# Mutating a minibinder against a putative bacterial acetyltransferase

Target, a putative bacterial acetyltransferase (possibly one domain of it): MIQYREAKSFCLSQLTDLFMSVGWGYGKNPEQLISALGNSDKVVSAWDDDRLIGLVNALSDGVRTVYFHYVLIHGEYQGRGIGKAMMNKIMEKYQHCRHMVLISNNAKIGFFTKCGFETSQGASSMEIRRRG

Starting minibinder, 90 residues: SALDEALSRLDPNSPRILLDIVDVFGEFYGDTDDPTNPDVVAVNKELYRIYRRHTRRMEGAGPEEVRRIAREMARELAEALREALARLLQ

Structure prediction before any mutation:
């Protein structure tokens, strides 16, 4: 049975299994990922017993804006509605915000549209990526 | 070669073997943490599949068998990365 949790601390082996299952790296300093999750405003995670199988984190000013950064479902657990369940749970915590923001790769736009997001018209994301 | 030397430093018995092989990937390819780069994602997923195939075999095995499986896993991870880099860096 799949359980959902809100704790923000994770062990490295759980994060490694989840992230690598979908081909996502986490850099040379995996402790930075643990710290990033601990510094998040809120986290929702999905579990099959003690196996971490899903994760979403939220960064927020607490009043107006929330940004969802990681949205992952373990590669072996795709297509079971876990992603929608996690998004519903974390979005419920931010009904007070005027603006919910995320950046989706093109393959996931359909999924996030079903969660209520839409692509921006007249605006683009801007980023600097640094190796490190 | 520099790649062969980096691959020879992998410790098959390390609990960090996935992290270590991805570090080697980054040493020669560059940014391996970019989830928007489909080549990076594909290589990381292949390394994970190899890792999971072998670690499932270790369940319930004795220490000697675990070490034997770990050596085979390390060899397959190294070969997969070598082949991936050959494709990506032509």
């Amino acid at each position: 049975m799949i359980q959902y949790r809100e704790a923000k601390s994770f062990c490295l082996s759980q994060l490694t299994d989840l992230f690598m299952s979908v081909g996502w790296g986490y850099g040379k300093n995996p402790e930075q990922l643990i710290s990033a999750l601990g510094n998040s405003d809120k986290v929702v995670s999905a579990w099959d017993d003690d196996r971490l199988i899903g994760l979403v984190n939220a960064l927020s000013d607490g009043v107006r804006t929330v940004y969802f950064h990681y949205v992952l479902i373990h590669g072996e657990y795709q297509g079971r509605g876990i992603g929608k369940a996690m998004m519903n749970k974390i979005m419920e915590k931010y009904q007070h915000c005027r603006h919910m923001v995320l950046i989706s790769n093109n393959a996931k736009i359909g999924f996030f549209t079903k969660c209520g997001f839409e692509t921006s018209q007249g605006a683009s994301s801007m980023e600097i990526r640094r190796r490190g | 070669s520099a790649l062969d030397e980096a691959l020879s430093r992998l410790d098959p018995n390390s609990p960090r073997i996935l992290l270590d092989i991805v570090d080697v990937f980054g040493e020669f390819y560059g940014d391996t943490d970019d989830p928007t780069n489909p080549d990076v994602v594909a290589v990381n997923k292949e390394l994970y599949r190899i890792y999971r195939r072998h670690t499932r075999r270790m369940e319930g095995a004795g220490p000697e068998e675990v070490r034997r499986i770990a050596r085979e896993m390390a060899r397959e991870l190294a070969e997969a990365l070598r082949e991936a880099l050959a494709r990506l860096l032509q």

The site centred on a target helix carrying Leu12, Thr16, Asp17 and Met20, and on the loop from Gly23 to Lys28 that follows it. The target's His74, Glu76, Arg129 and Arg131 added polar and charged surface. The binder met this site with helix 2, helix 3 and the acidic loop between them.

All structures and outcomes here were computed by a predictive model, not measured in an assay. A script chose the mutations, and each mutant was made from and compared with the working design, meaning the best one up to that point.

## p.Asp23Met

Asp23, in binder helix 2, only grazed target Lys28. The p.Asp23Met mutation made predicted binding stronger and was carried forward. Met23 lay against target Lys28 and Pro30, although binder Asp33 lost its hydrogen bond to the backbone of target Tyr26. A flexible nonpolar side chain probably suited the proline ring and the lysine's hydrocarbon stem better than a short carboxylate did.

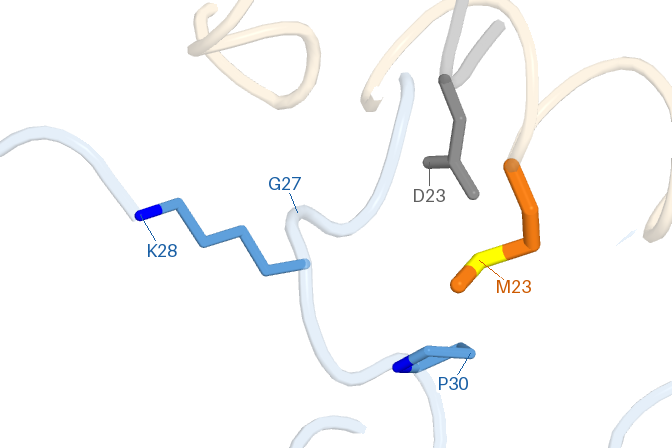
The p.Asp23Met mutation, with the old side chain in gray, the new one in orange, and target Gly27, Lys28 and Pro30 in blue. Only one of the repeated predictions is pictured each time, with dashes for its possible hydrogen bonds; the text follows the consensus of the predictions, so the two can differ.

## p.Leu18Val

Leu18, also in binder helix 2, rested on target Thr16 and Met20. The computed binding call for p.Leu18Val was a large loss, so leucine stayed. Val18 hardly reached either partner. Valine is one carbon shorter, which likely left this hydrophobic contact underfilled.

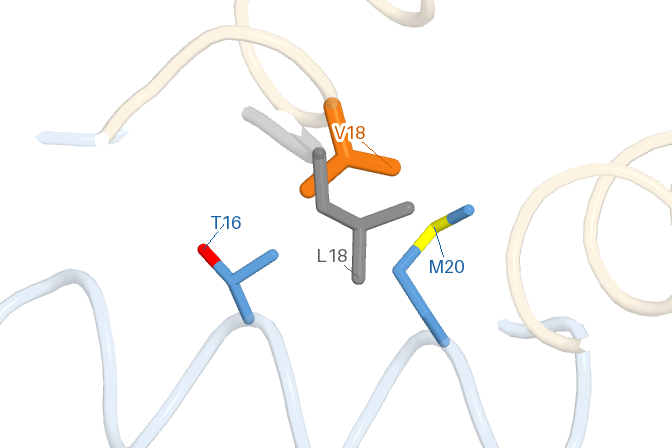
The p.Leu18Val mutation beside target Thr16 and Met20.

## p.Leu18Ile

Here binder Leu18, the partner of target Thr16 and Met20, became its isomer. What p.Leu18Ile did, basically, was reduce predicted binding, and it was dropped. Ile18 kept Met20 but gave up Thr16, which binder Leu19 picked up. Binder Met23 also left target Pro30, and binder Tyr48 lost a hydrogen bond to target Arg51. Together with the valine result, this suggested that the position needed leucine's shape as well as its hydrophobicity.

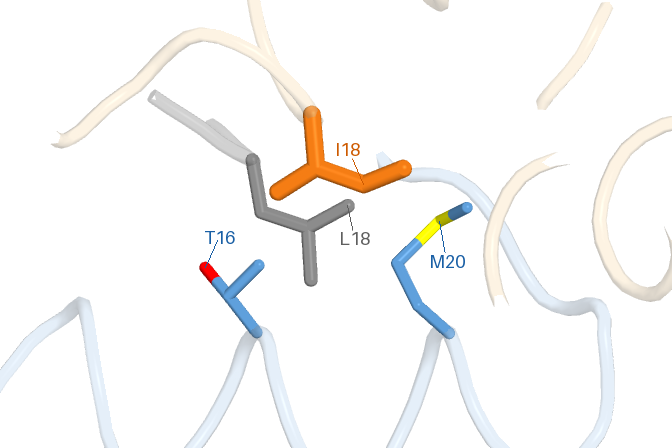
The p.Leu18Ile mutation beside target Thr16 and Met20.

## p.Leu19Phe + p.Met23Asp

In binder helix 2, Leu19 contacted target Leu12, Tyr26 and Pro30, while Met23 covered target Lys28 and Pro30. The model suggested that this pair hindered recognition of the target, and neither mutation was kept.

Phe19 added target Thr16, and Asp23 traded the methionine's packing for a backbone hydrogen bond to target Arg131. Salt bridges formed from binder Arg16 to target Glu31 and from binder Asp31 to target Arg129, while the one from binder Arg52 to target Glu76 broke. Undoing the earlier gain at position 23 could explain the loss, so phenylalanine's own effect remained unclear.

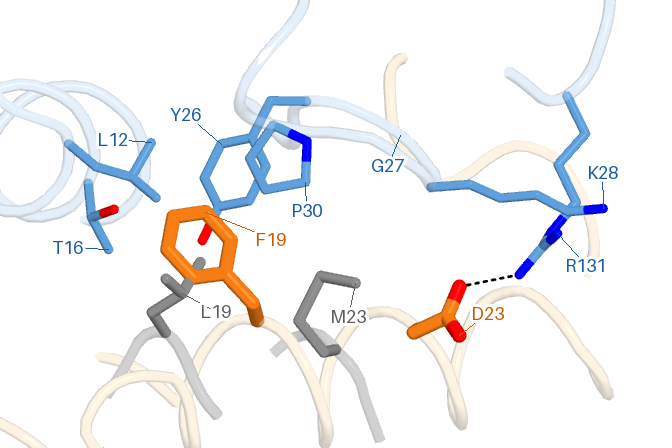
The p.Leu19Phe + p.Met23Asp mutations with target Leu12, Thr16, Tyr26, Gly27, Lys28, Pro30 and Arg131.

## p.Asp31Gln

Asp31, in the binder loop, leaned on target Arg131. Predicted binding of the p.Asp31Gln mutant was far weaker than that of the working design, which was retained. Gln31 found no lasting partner, and the binder shifted, pulling its Leu18 off target Thr16 and Met20 and its Leu19 off target Tyr26. A negative charge near the target's arginine-rich tail may have helped hold the whole binder in register.

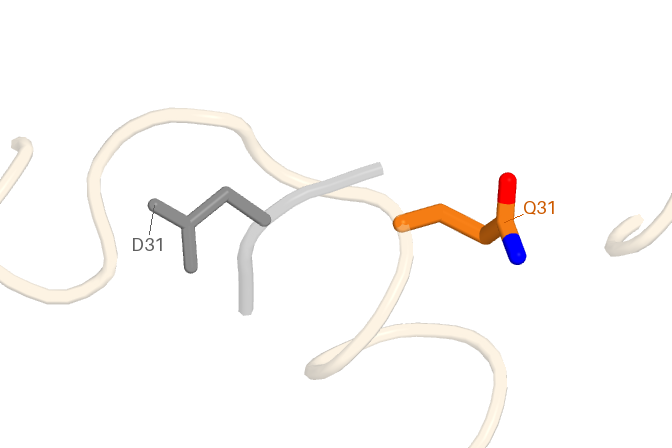
The p.Asp31Gln mutation, with the old binder laid onto the new pose and no target residue close enough to draw.

## p.Leu19Ile + p.Pro35Glu

Binder Leu19 sat against target Leu12, Tyr26 and Pro30, and Pro35 in the binder loop sat against target Trp24. Together, these mutations made predicted binding stronger, and both entered the working design.

Ile19 now lay along the target helix at Leu12, Ser13 and Thr16. Glu35 kept the Trp24 contact and formed a salt bridge with target Arg129. Binder Gly30 gained a backbone hydrogen bond with target Gly132 and binder Asp31 a salt bridge with target Arg131, though binder Leu18 left target Met20. Better helix packing and better charge pairing were both plausible causes, and this mutant could not separate them.

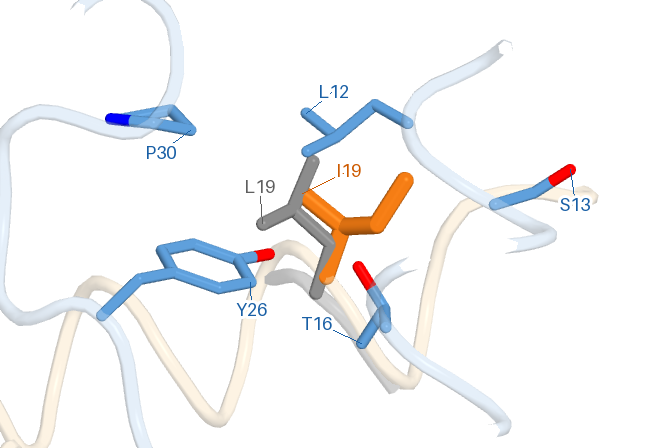
The p.Leu19Ile mutation with target Leu12, Ser13, Thr16, Tyr26 and Pro30.

## p.Gly26Leu + p.Glu35Asp

Gly26, in binder helix 2, brushed target Gly27 and Lys28, while binder Glu35 engaged target Trp24 and Arg129. The computed binding call for the pair was a large loss, and it was discarded.

Leu26 made no more contact than glycine had. Asp35 stayed on Trp24 but lacked the salt bridge, and the backbone bond from binder Gly30 to target Gly132 also went. The shorter acid may have fallen short of Arg129, or leucine's bulk may have disturbed the fit nearby.

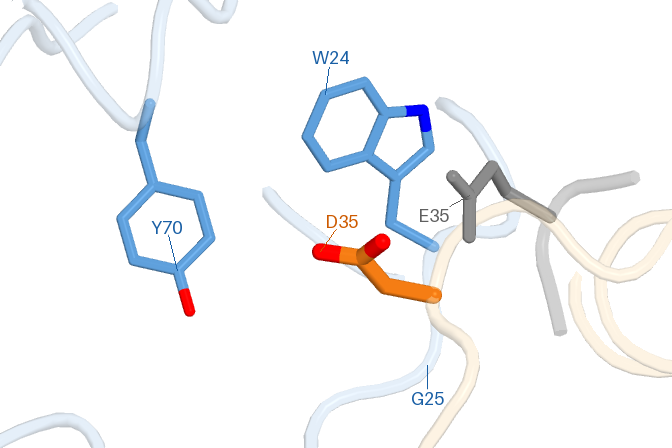
The p.Glu35Asp mutation with target Trp24, Gly25 and Tyr70, the old binder laid onto the new pose.

## p.Arg52Ser

Arg52, in binder helix 3, formed a salt bridge with target Glu76 but also sat near the positive charge of target Arg51. What p.Arg52Ser did was reduce modelled binding, so arginine stayed. Ser52 still hydrogen-bonded to Glu76, and binder Leu18 regained target Met20. The salt bridge was apparently worth more than relief from the neighbouring like charge.

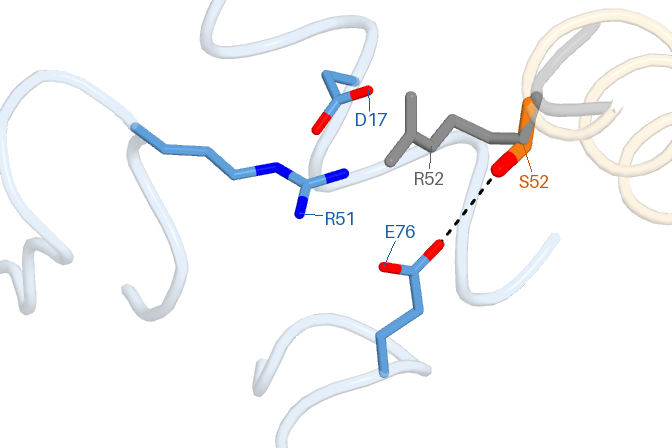
The p.Arg52Ser mutation with target Asp17, Arg51 and Glu76.

## p.Glu46Gly

Glu46, in binder helix 3, had no consistent partner on the target. The model suggested that p.Glu46Gly did not appreciably affect recognition, and the working design was left as it was. Gly46 made no lasting contact either. Glycine often destabilizes a helix, but no such cost showed in this comparison.

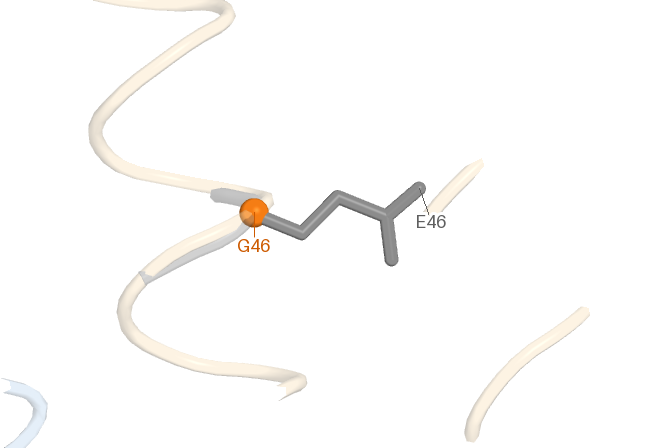
The p.Glu46Gly mutation, with no target residue near enough to draw.

## p.Asn44Lys

Asn44, in binder helix 3, nestled against target Met20 and Gly23 and hydrogen-bonded to the Gly23 backbone. The p.Asn44Lys mutant was predicted to bind far more weakly than the working design and was set aside.

Lys44 kept the packing but bonded to the backbone of target Gly25 instead. Binder Gly30 and Asp31 lost their bonds to target Gly132 and Arg131, although some contacts appeared elsewhere. Asparagine's short amide probably matched the spacing to the target loop in a way that a long, charged lysine could not.

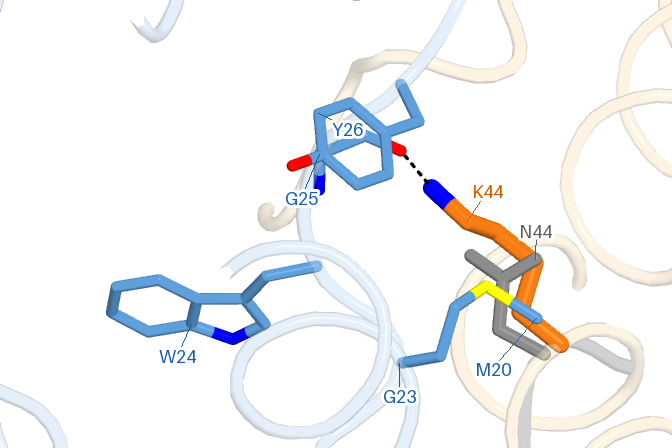
The p.Asn44Lys mutation with target Met20, Gly23, Trp24, Gly25 and Tyr26.

## p.Asp31Tyr + p.Val40Asn

Binder Asp31 was salt-bridged to target Arg131, and Val40 in binder helix 3 just skimmed target Gly23. The pair made predicted binding much weaker and was rejected. The model could not place this binder reliably, so there were no new contacts to read. The result fitted the earlier loss on removing the charge of Asp31, but Asn40 may have contributed too.

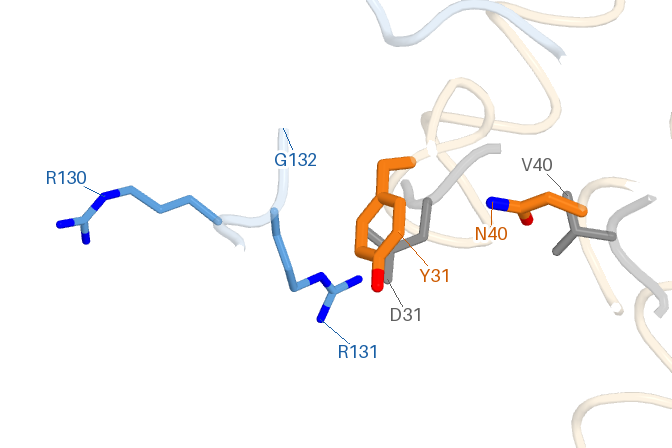
The p.Asp31Tyr + p.Val40Asn mutations with target Arg130, Arg131 and Gly132.

## p.Leu18Gly

In the working design, binder Leu18 contacted target Thr16. The computed binding call for p.Leu18Gly was a large loss, and leucine was kept. No trustworthy bound arrangement emerged. Glycine removes the side chain and tends to loosen helices, and both effects likely mattered at a position where even valine and isoleucine had fallen short.

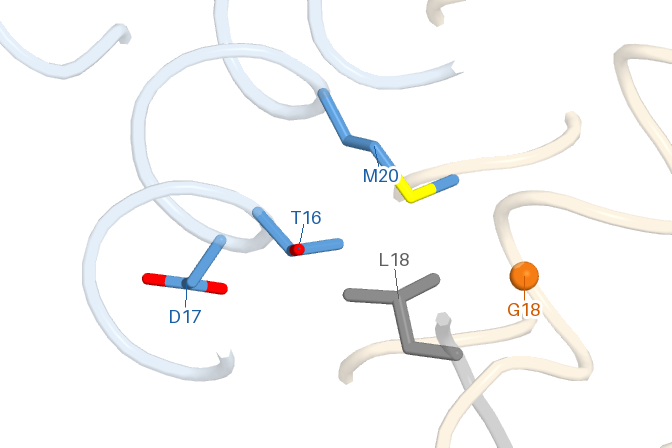
The p.Leu18Gly mutation with target Thr16, Asp17 and Met20.

## p.Ala42Glu

Ala42, in binder helix 3, made no sustained contact with the target. What p.Ala42Glu did, basically, was leave predicted binding as it was, and it was not carried forward. Glu42 found no partner either, so the added charge presumably had little to act on.

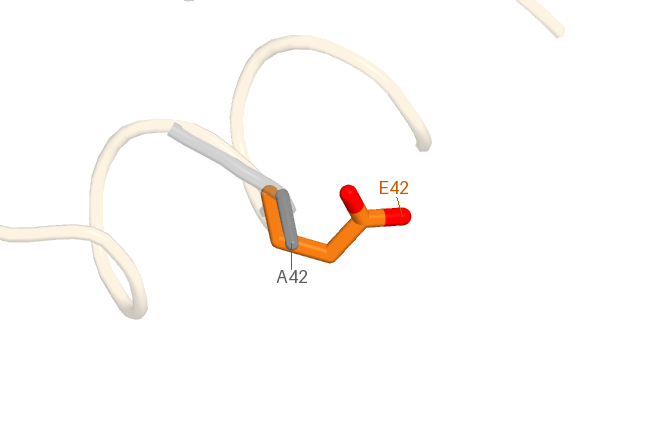
The p.Ala42Glu mutation, with no target residue close enough to show.

## p.Arg56Tyr

Arg56, further along binder helix 3, formed a salt bridge with target Glu76. The model suggested that p.Arg56Tyr hindered recognition of the target, so arginine remained. Tyr56 had no stable partner, and the bonds from binder Gly30 and Asp31 to the target's tail disappeared, though binder Leu18 and Met23 gained packing. As at position 52, Glu76 seemed to favor a positively charged partner.

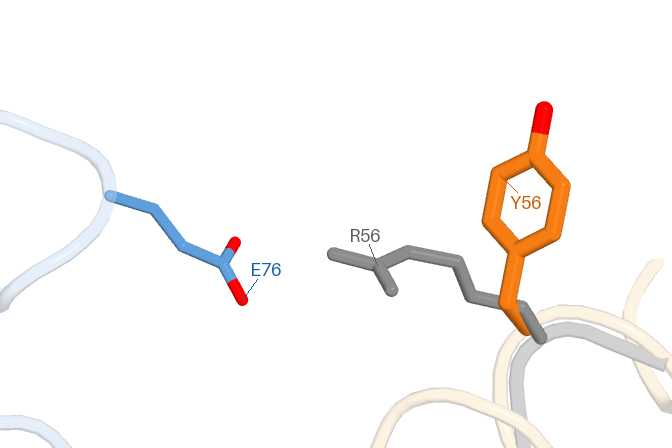
The p.Arg56Tyr mutation with target Glu76.

## p.Thr32Ala

Thr32, in the binder loop, shared a backbone-to-backbone hydrogen bond with target Gly25 and also bonded to the backbone of target Gly27. Predicted binding of the p.Thr32Ala mutant was stronger than that of the working design, which it replaced.

Ala32 lost those bonds and only grazed Gly25, while binder Leu18 regained target Met20. The contacts did not readily explain the gain, since the same Leu18 contact had also returned in several losing mutants. A smaller residue may have let the loop settle with less strain.

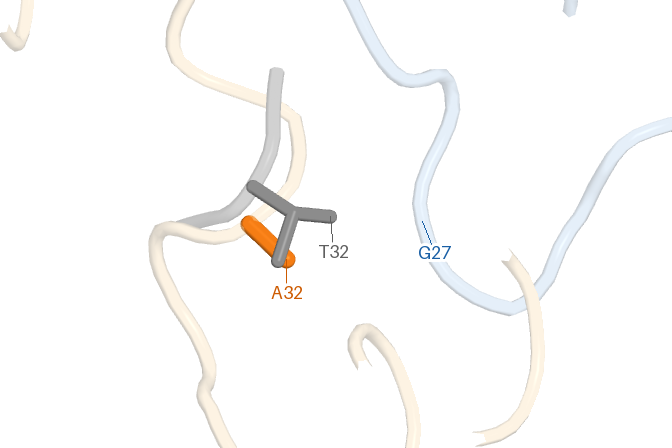
The p.Thr32Ala mutation with target Gly27.

## p.Ile19Phe + p.Tyr48Trp

Binder Ile19 lay on target Leu12, Ser13 and Thr16. Tyr48, in binder helix 3, fitted against target Asp17, Met20, Ser21 and His74, with hydrogen bonds to target Asp17, Arg51 and His74. The two mutations made predicted binding far weaker, and neither was kept.

The model found no dependable placement for the binder. Tryptophan is bulkier than tyrosine and lacks its hydroxyl, so it plausibly broke that polar network. Phe19 had appeared in an earlier losing pair as well, however, and the blame could not be divided.

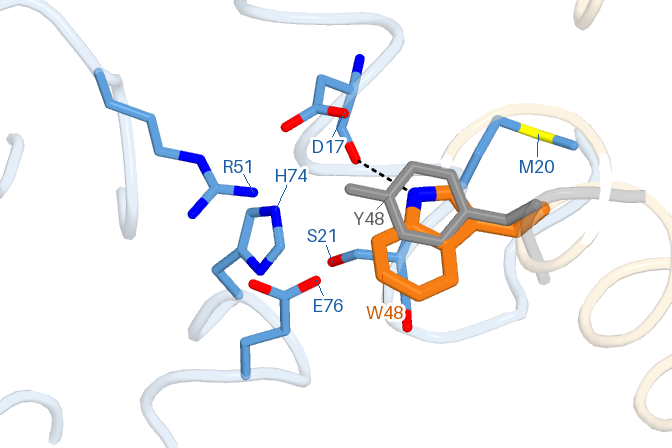
The p.Tyr48Trp mutation with target Asp17, Met20, Ser21, Arg51, His74 and Glu76.

## p.Asp34Glu + p.Tyr48His

Asp34, in the binder loop, lay against target Arg129 in a salt bridge, and binder Tyr48 held its network around target Asp17, Arg51 and His74. The computed binding call for this pair was a large loss, leaving the working design unchanged.

The bound position was again too uncertain to interpret. Histidine may have been too short to replace tyrosine's hydrogen bonds, or the longer acid may have upset the loop. Neither mutation was tested alone.

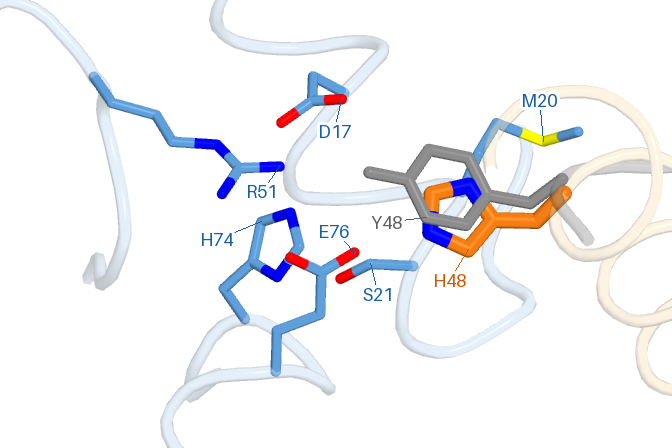
The p.Tyr48His mutation, with the mutant laid onto the earlier design's pose beside target Asp17, Met20, Ser21, Arg51, His74 and Glu76.

## p.Ile19Leu

This mutation returned binder Ile19, which touched target Leu12, Ser13 and Thr16, to the starting residue. What p.Ile19Leu did was reduce predicted binding, so isoleucine stayed. Leu19 went back to target Leu12, Tyr26 and Pro30. This isolated one half of p.Leu19Ile + p.Pro35Glu and showed that isoleucine helped in this background, probably by fitting along the target helix. The separate value of Glu35 remained unknown.

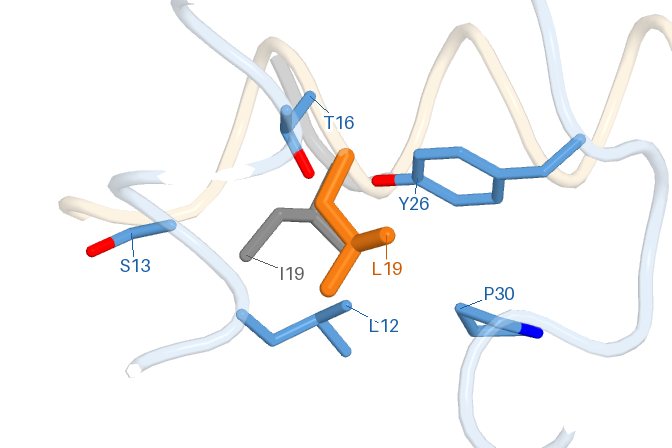
The p.Ile19Leu mutation with target Leu12, Ser13, Thr16, Tyr26 and Pro30.

## The resulting design

The best design overall carried p.Leu19Ile + p.Asp23Met + p.Thr32Ala + p.Pro35Glu. Its predicted binding was far better than that of the start, and its interface was modelled with confidence, though whether it really binds is unknown.

Final sequence: SALDEALSRLDPNSPRILIDIVMVFGEFYGDADDETNPDVVAVNKELYRIYRRHTRRMEGAGPEEVRRIAREMARELAEALREALARLLQ

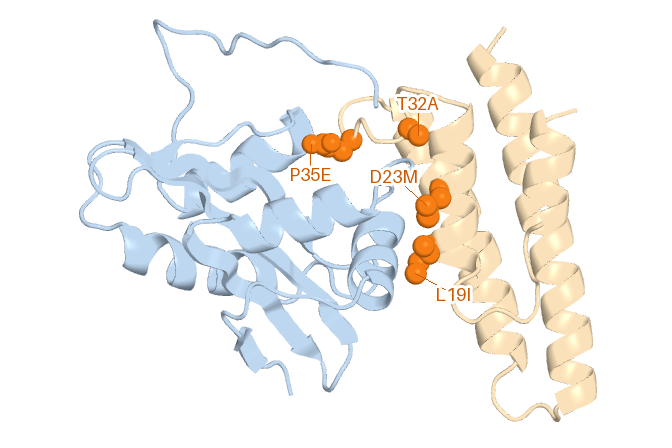
The whole final complex, with the target in pale blue, the binder in pale orange, and the side chains that differ from the start as orange spheres.

## What this target wants from a binder

On binder helix 2, the predictions favored nonpolar side chains of particular shapes: Leu18 on target Thr16 and Met20, Ile19 along target Leu12, Ser13 and Thr16, and Met23 over target Lys28 and Pro30. Leucine beat isoleucine at position 18 and lost to it at 19, so the two were not interchangeable.

In the binder loop, they favored acids facing the target's basic tail, most clearly Asp31 at target Arg131, and alanine over threonine at position 32. Binder Asp34 paired with target Arg129, while Glu35 ended up on target Trp24 without its salt bridge. The evidence for these two was weaker because they only changed in double mutants.

On binder helix 3, they favored Asn44 against the backbone of target Gly23, and Arg52 and Arg56 beside target Glu76. Binder Tyr48 appeared to suit the polar patch of target Asp17, Arg51 and His74, although it too was never changed alone. Binder positions 42 and 46 tolerated the mutations tried.

The predictions argued against shrinking binder Leu18, neutralizing Asp31, putting lysine at position 44 or removing either arginine that faced target Glu76. They also suggested caution with phenylalanine at binder position 19 and with replacing Tyr48.